# Design review: a minibinder against a PIN domain nuclease

The target was the PIN domain nuclease of a toxin-antitoxin system from Rhodobacterales.

Target sequence: MKLLLDTHIVLWALLDDPRLPAPLREAITGAEALYISSVSVWEVSIKAGLGKLEVPRDLFSRALAAGAQPLPITWEHARAVQDLPPHHADPFDRLLIAQAICEGLTLVSVDRMVRGYDVPLLAG

Starting binder: SLPPDVAGKVLRVFIFRQSNIGNPEVQDEVRRVLREATDDPAEIERLLAQEAPKVREAHREFAAAQ

Backbone model:
């Protein structure tokens, strides 16, 4: 599988957080390719700058060392958001869903709201 | 030597699980990855001992802390 990790999954995997379900951890370990979007870097950076999230400064460097590939936001990704059903308001999640659809990736997420979208999904 | 994709997955386990490397469940995770390279249980144990020195060191520390 070629996986796109949502922001919570990125954090749980890299911080060895027990909230990451074991089946998802196994899938991430065995993935043919791992992608981390600029969307997740942006979300983490906003929250860290506001003091709402404490993360190691080398978090994303560790992701690259684990073989994660950066996924930039394209105009196609950004425009595809307008075609998504209006199930929830989180703009970060909506853009991740759009990227997964555009790039033919399987989104990894435990958010039940994601199940309402027509997106390949790996859920706990 | 390991195929590059298997070696990359072993490295991924070490990076993601470094706080729990001494945990037997983490060692089993490495064994599952190593099975992509060989079916021989003796070779799997040899490769685990050879390719995962941090796992061996952390397992010793984990056992001593119990």
């Amino acid at each position: 599988m070629k996986l796109l990790l949502d922001t919570h999954i990125v954090l749980w995997a890299l911080l060895d957080d027990p909230r990451l379900p074991a089946p998802l951890r196994e899938a991430i370990t065995g993935a043919e390719a791992l992608y981390i979007s600029s969307v997740s870097v942006w979300e983490v950076s906003i929250k860290a700058g506001l003091g709402k999230l404490e993360v190691p400064r080398d978090l994303f460097s560790r992701a690259l060392a684990a073989g994660a590939q950066p996924l930039p936001i394209t105009w196609e990704h950004a425009r595809a958001v307008q075609d998504l059903p209006p199930h929830h308001a989180d703009p970060f999640d909506r853009l991740l869903i759009a990227q997964a659809i555009c790039e033919g990736l399987t989104l990894v997420s435990v958010d039940r709201m994601v199940r309402g979208y027509d997106v390949p999904l790996l859920a706990g | 030597s390991l195929p590059p994709d298997v070696a990359g997955k072993v490295l991924r386990v070490f990076i993601f699980r470094q706080s729990n490397i001494g945990n037997p469940e983490v060692q089993d995770e490495v064994r599952r990855v190593l099975r992509e390279a060989t079916d021989d249980p003796a070779e799997i144990e040899r490769l685990l001992a050879q390719e995962a020195p941090k796992v061996r060191e952390a397992h010793r520390e984990f056992a001593a802390a119990q």

Every structure and binding outcome described here was predicted by computation, and none was measured.

## 1. F16Q/N20Y

Relative to the starting design, F16Q/N20Y was predicted to be harmful. F16, on binder helix 1, had nestled among target A13, L14, I28, L34 and A66, while binder loop residue N20 had no stable contact. The variant could not be placed confidently. Losing the ring from this hydrophobic patch was the likelier cause, though neither change was tested alone.

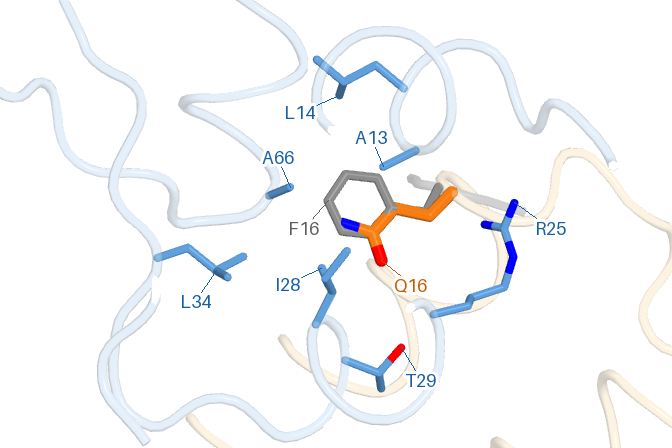
F16Q overlaid on the earlier pose near target A13, L14, I28, L34 and A66, with the old side chain gray, the new one orange and target residues blue. Throughout, dashed lines are the polar contacts of just the one model drawn; the description keeps to bonds found in a majority of the models.

## 2. K9R/I15F

The prediction for K9R/I15F was also harmful. On binder helix 1, K9 had hydrogen-bonded to the backbone of target G30, and I15 had rested against target R62, A65 and A66. No reliable binding pose emerged. Either larger side chain may have fitted poorly, and the starting design remained the current lead.

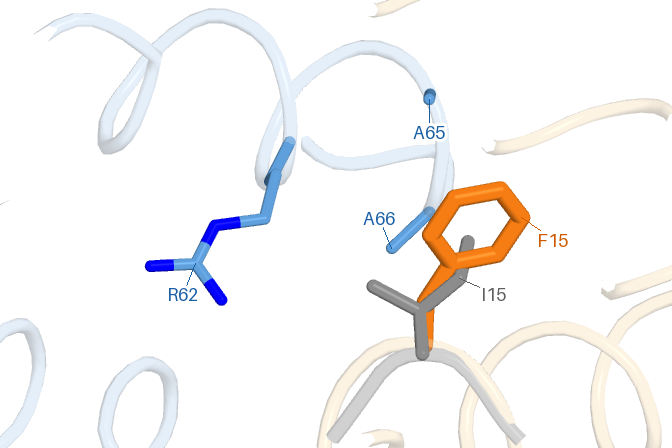
I15F beside target R62, A65 and A66.

## 3. S19F

S19F was predicted to be helpful and became the current lead. Neither serine nor phenylalanine at this binder loop position touched the target consistently, but neighbouring Q18 gained a hydrogen bond to the backbone of target L14. The benefit may have been indirect, through the shape of the loop.

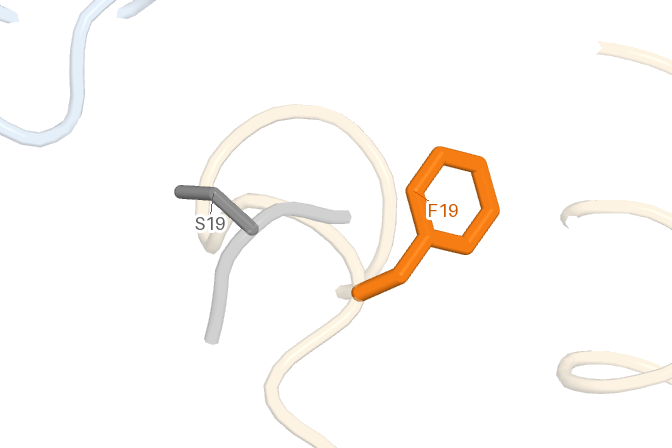
S19F with the old binder overlaid on the new pose and no target residue close enough to draw.

## 4. R17L

R17L was predicted to be very harmful. R17, on binder helix 1, had formed a salt bridge with target D16 and lain against target R25 despite their like charges. With leucine, the complex became uncertain. Pairing with the aspartate apparently mattered more than relieving any repulsion between the arginines.

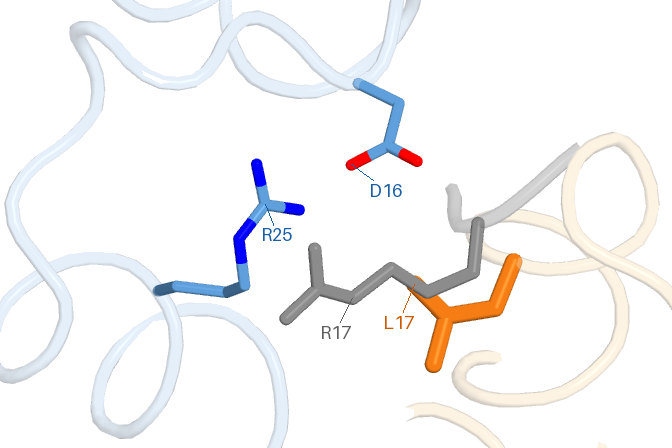
R17L overlaid on the earlier pose, with target D16 and R25.

## 5. F16L/Q18G

Together, F16L/Q18G came out as harmful in the prediction. Binder L16 still reached target L14 and A66 but lost the ring's contacts with A13, I28 and L34. In the binder loop, glycine gave up Q18's hydrogen bonds to target R62 and the L14 backbone, along with its contact with D16. A salt bridge appeared between binder R32 and target E26 but did not offset these losses, and either change could have been responsible.

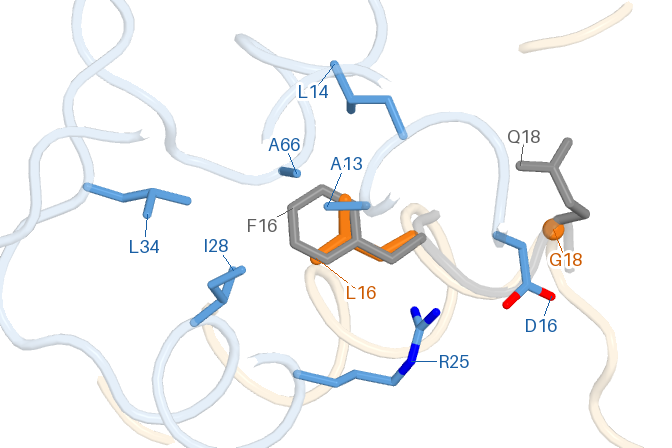
F16L/Q18G with target A13, L14, D16, I28, L34 and A66.

## 6. R12L/F16L

A strongly harmful effect was predicted for R12L/F16L. R12, on binder helix 1, had hydrogen-bonded to the target backbone at I28, T29, A31 and A66, which a leucine side chain cannot do. The binder no longer had a dependable pose. Since variant 5 had kept one with F16L, suspicion fell mainly on losing the arginine.

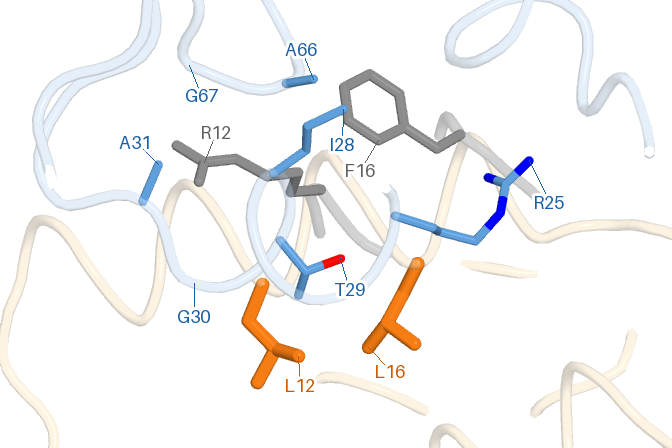
R12L/F16L overlaid on the earlier pose, near target I28, T29, A31 and A66.

## 7. R17A/Q66H

R17A/Q66H was likewise predicted to be very harmful. Alanine removed the charge that had paired with target D16, and histidine replaced the binder's last residue, which had hydrogen-bonded to target D58. Placement on the target was unreliable. The salt bridge was a plausible cause, given variant 4, although Q66H could have contributed.

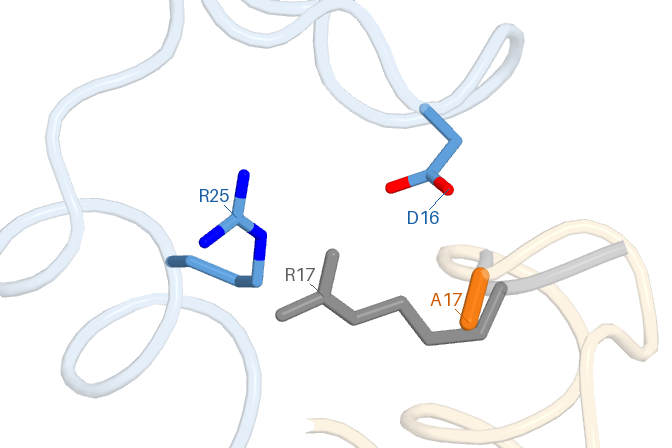
R17A beside target D16 and R25.

## 8. F16D/Q18S

Modelling marked F16D/Q18S as severely harmful, and the variant had no convincing pose. Aspartate would have put a charge into the hydrophobic patch occupied by binder F16, where shedding water is costly. Serine was probably too short to reproduce the bonds from binder Q18 to target L14 and R62.

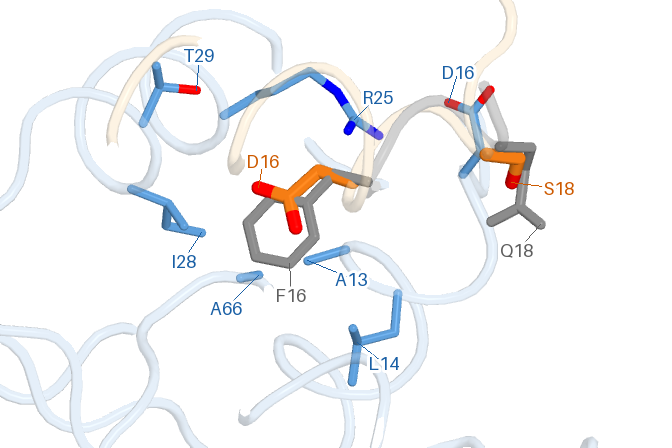
F16D/Q18S overlaid on the earlier pose, with target A13, L14, D16, I28 and A66.

## 9. L11F/R12S

L11F/R12S was predicted to be very harmful. On binder helix 1, L11 had only grazed target A65, whereas R12 had linked separate stretches of target backbone. The variant could not be positioned with confidence, most plausibly because serine lacked arginine's reach and hydrogen-bond donors. The effect of the added ring was not isolated.

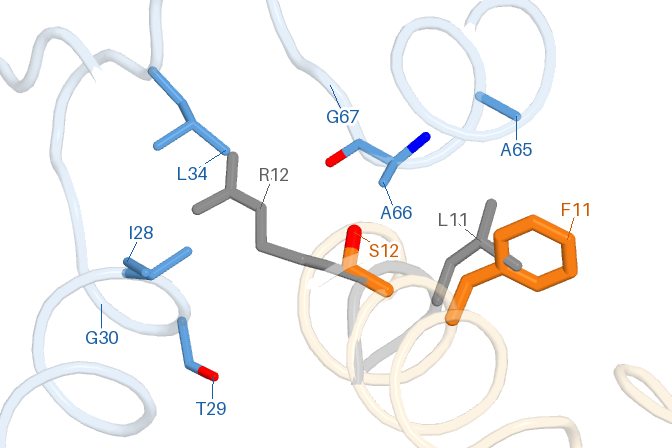
L11F/R12S overlaid on the earlier pose, near target I28, T29, A65 and A66.

## 10. F16V

On its own, F16V was predicted to be highly harmful, and it left the binding arrangement uncertain. Valine is hydrophobic, but it is short and branches close to the backbone. It probably could not span target L14, I28 and A66 as the ring had, suggesting that this patch needed size and shape as well as nonpolar character.

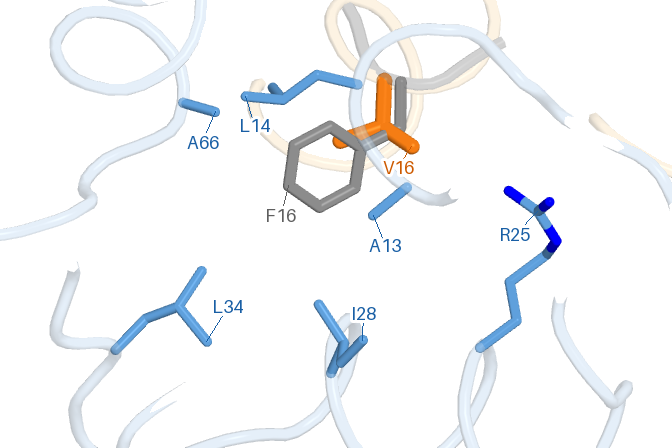
F16V among target A13, L14, I28, L34 and A66.

## 11. K9F/Q66K

For K9F/Q66K, the predicted effect was very harmful. In the current lead, binder K9 lay against target G30 and binder Q66 hydrogen-bonded to target D58. Although a lysine could in principle pair with that aspartate, no trustworthy pose emerged, and the damage could not be assigned to either change.

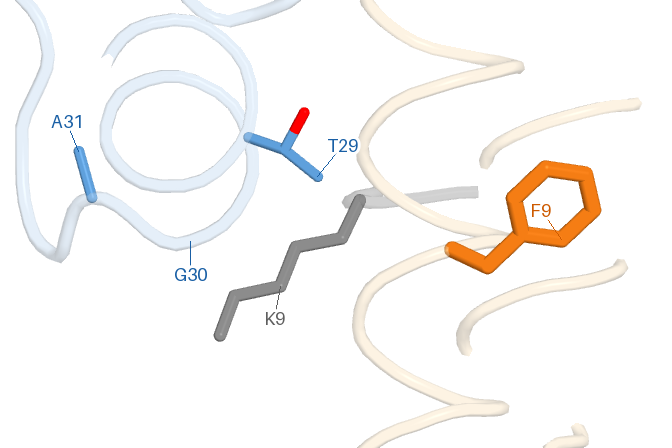
K9F overlaid on the earlier pose, beside target T29, G30 and A31.

## 12. K9L/R12Y

K9L/R12Y was predicted to be strongly harmful. It removed the binder's positive charges beside the target stretch from I28 to A31, and the complex was poorly defined. Tyrosine's lone hydroxyl seemed an inadequate substitute for arginine's bonds to the backbone, though K9L may have shared the blame.

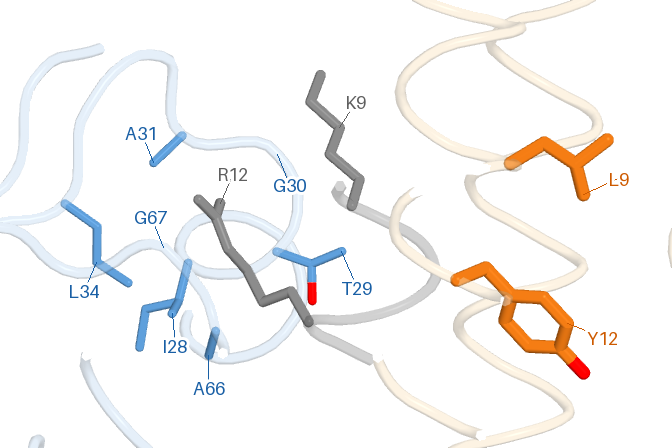
K9L/R12Y overlaid on the earlier pose, with target I28, T29, G30, A31 and A66.

## 13. F16A/F62I

The prediction for F16A/F62I was very harmful. Alanine stripped away the ring that had filled the target's hydrophobic patch, while isoleucine replaced a residue on binder helix 3 that had leaned on target D58. The binder found no credible placement. Judging from F16V, the lost ring at position 16 could have been enough to explain this.

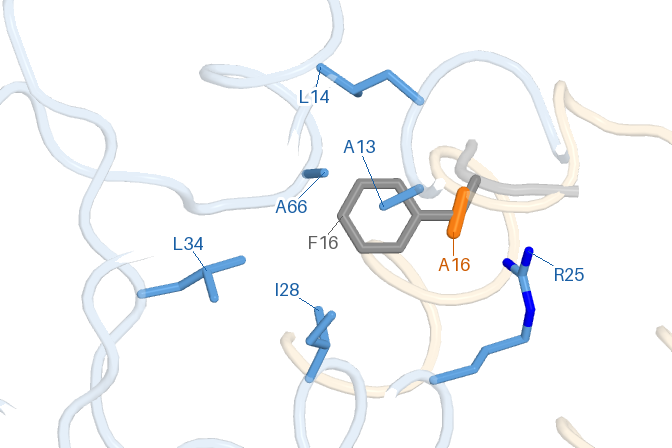
F16A overlaid on the earlier pose, among target A13, L14, I28, L34 and A66.

## 14. F16V/R17H

F16V/R17H was predicted to be very harmful, as F16V had been alone, and its pose was again doubtful. Histidine is shorter than arginine and mostly uncharged at neutral pH, so it was unlikely to preserve the salt bridge to target D16. The S19F design remained the current lead.

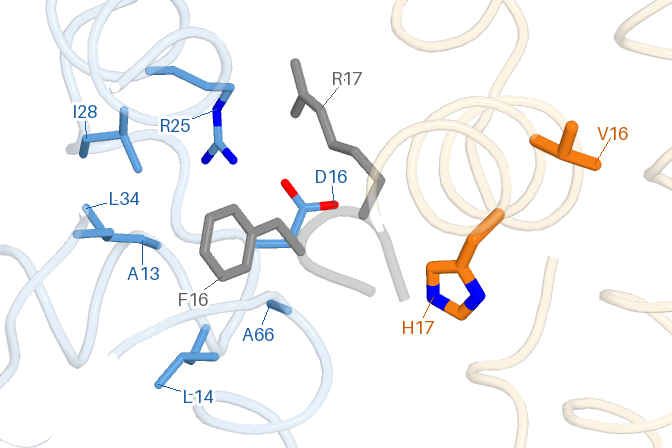
F16V/R17H overlaid on the earlier pose, near target L14, D16, R25, I28 and A66.

## 15. G8L/F62I

G8L/F62I was predicted to be very helpful, and both changes joined S19F in the current lead. On binder helix 1, L8 brushed target A66 where glycine had made no lasting contact. Binder I62 kept the contact with target D58 and added A65. Elsewhere, binder K9, Q18 and F19 gained contacts with target T29, L15 and R62 respectively, while binder R12 lost its bond to the target I28 backbone.

Leucine may have steadied the helix, and isoleucine may have allowed closer seating, but their contributions were not separated. The result also pointed to F16A as the main problem in variant 13.

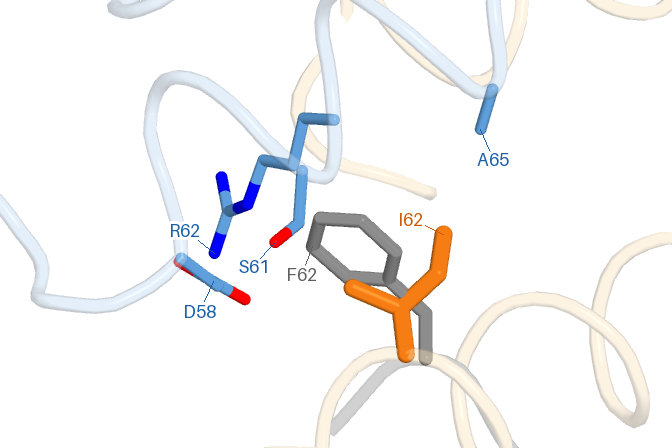
F62I with the old binder overlaid on the new pose, beside target D58, S61, R62 and A65.

## 16. K9Q

Against the new lead, K9Q was predicted to be very harmful. Binder K9 had lain along target T29 and G30, and with glutamine the pose was no longer reliable. Those modest contacts did not explain so large an effect, although lysine's charge or length may have mattered.

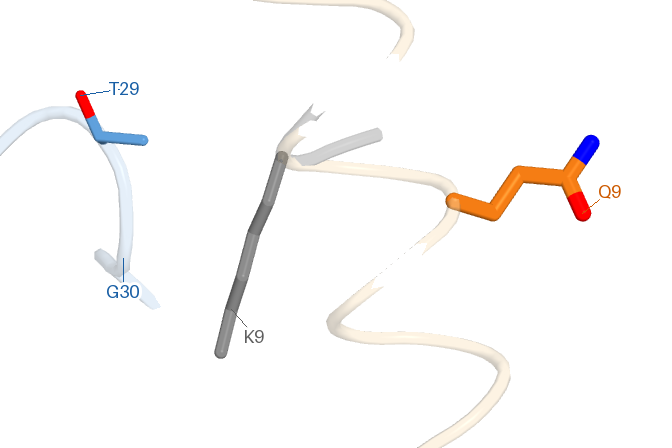
K9Q overlaid on the earlier pose, next to target T29 and G30.

## 17. L11R/A58V

A helpful effect was predicted for L11R/A58V, and both changes were carried into the current lead. Where binder L11 had only skimmed target A65, R11 hydrogen-bonded to its backbone. V58, on binder helix 3, lightly touched the same residue, whereas alanine had made no consistent contact. Binder I62 also gained a contact with target S61. The new hydrogen bond was a reasonable explanation, but neither change was tested alone.

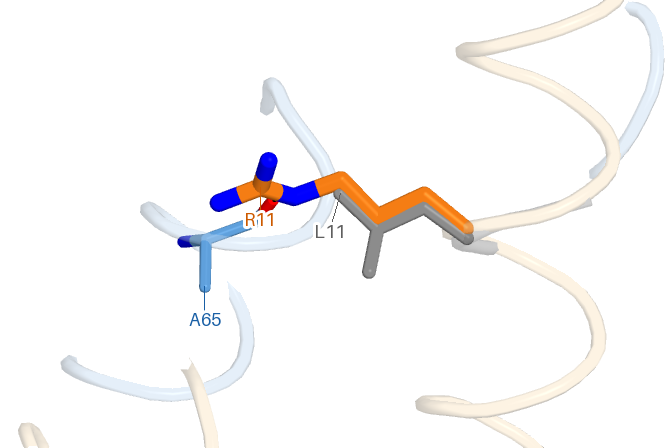
L11R beside target A65.

## 18. Q27L

Q27L was predicted to be harmful and was not kept. Neither residue at this position on binder helix 2 engaged the target steadily. Elsewhere, binder F19 lost contact with target R62, and binder I62 traded target S61 for A65. This hinted at a shift in seating, but the contacts did not reveal why it occurred.

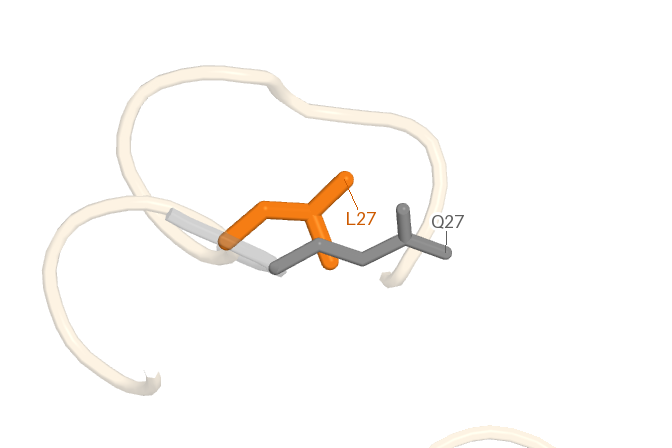
Q27L, with no target residue close enough to draw.

## The final design and what the predictions favored

The best design was variant 17, which carried G8L/L11R/S19F/A58V/F62I. It was predicted to be far better than the start and had a confidently modelled interface.

Final binder: SLPPDVALKVRRVFIFRQFNIGNPEVQDEVRRVLREATDDPAEIERLLAQEAPKVREVHREIAAAQ

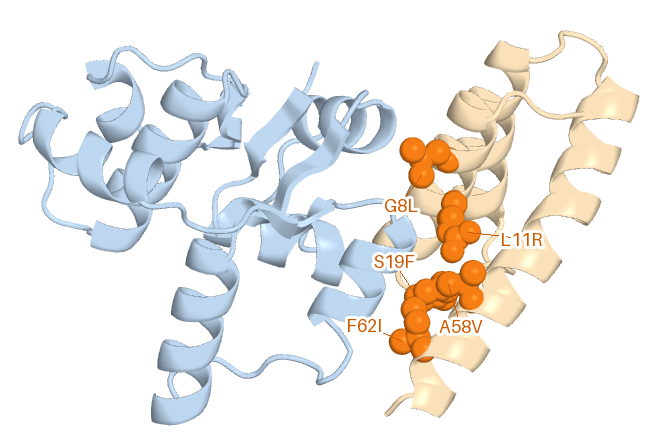
The whole final complex, with the target pale blue, the binder pale orange and side chains that differ from the start shown as orange spheres.

The predictions favored an interface carried by binder helix 1. At its centre were an aromatic F16 against target L14, I28 and A66, and an aliphatic I15 against target R62, A65 and A66. Long, positively charged binder side chains surrounded them: R17 paired with target D16, R12 bonded to the target backbone at T29, A31 and A66, R11 bonded to that of A65, and K9 lay along target T29 and G30. The evidence was clearest for K9, F16 and R17, where single changes were very harmful.

Beyond that helix, the favored binder used a polar Q18 to bond with target L14 and R62, an aromatic F19 against target R62, and a branched I62 against target D58, S61 and R62. Binder L8 with I62, and R11 with V58, were supported only as pairs.

The predictions argued against a smaller or polar residue at binder position 16, against removing the positive charge at 9, 12 or 17, and, less directly, against shortening Q18 or enlarging I15. They also disfavored leucine at binder position 27, even though it had no stable contact with the target.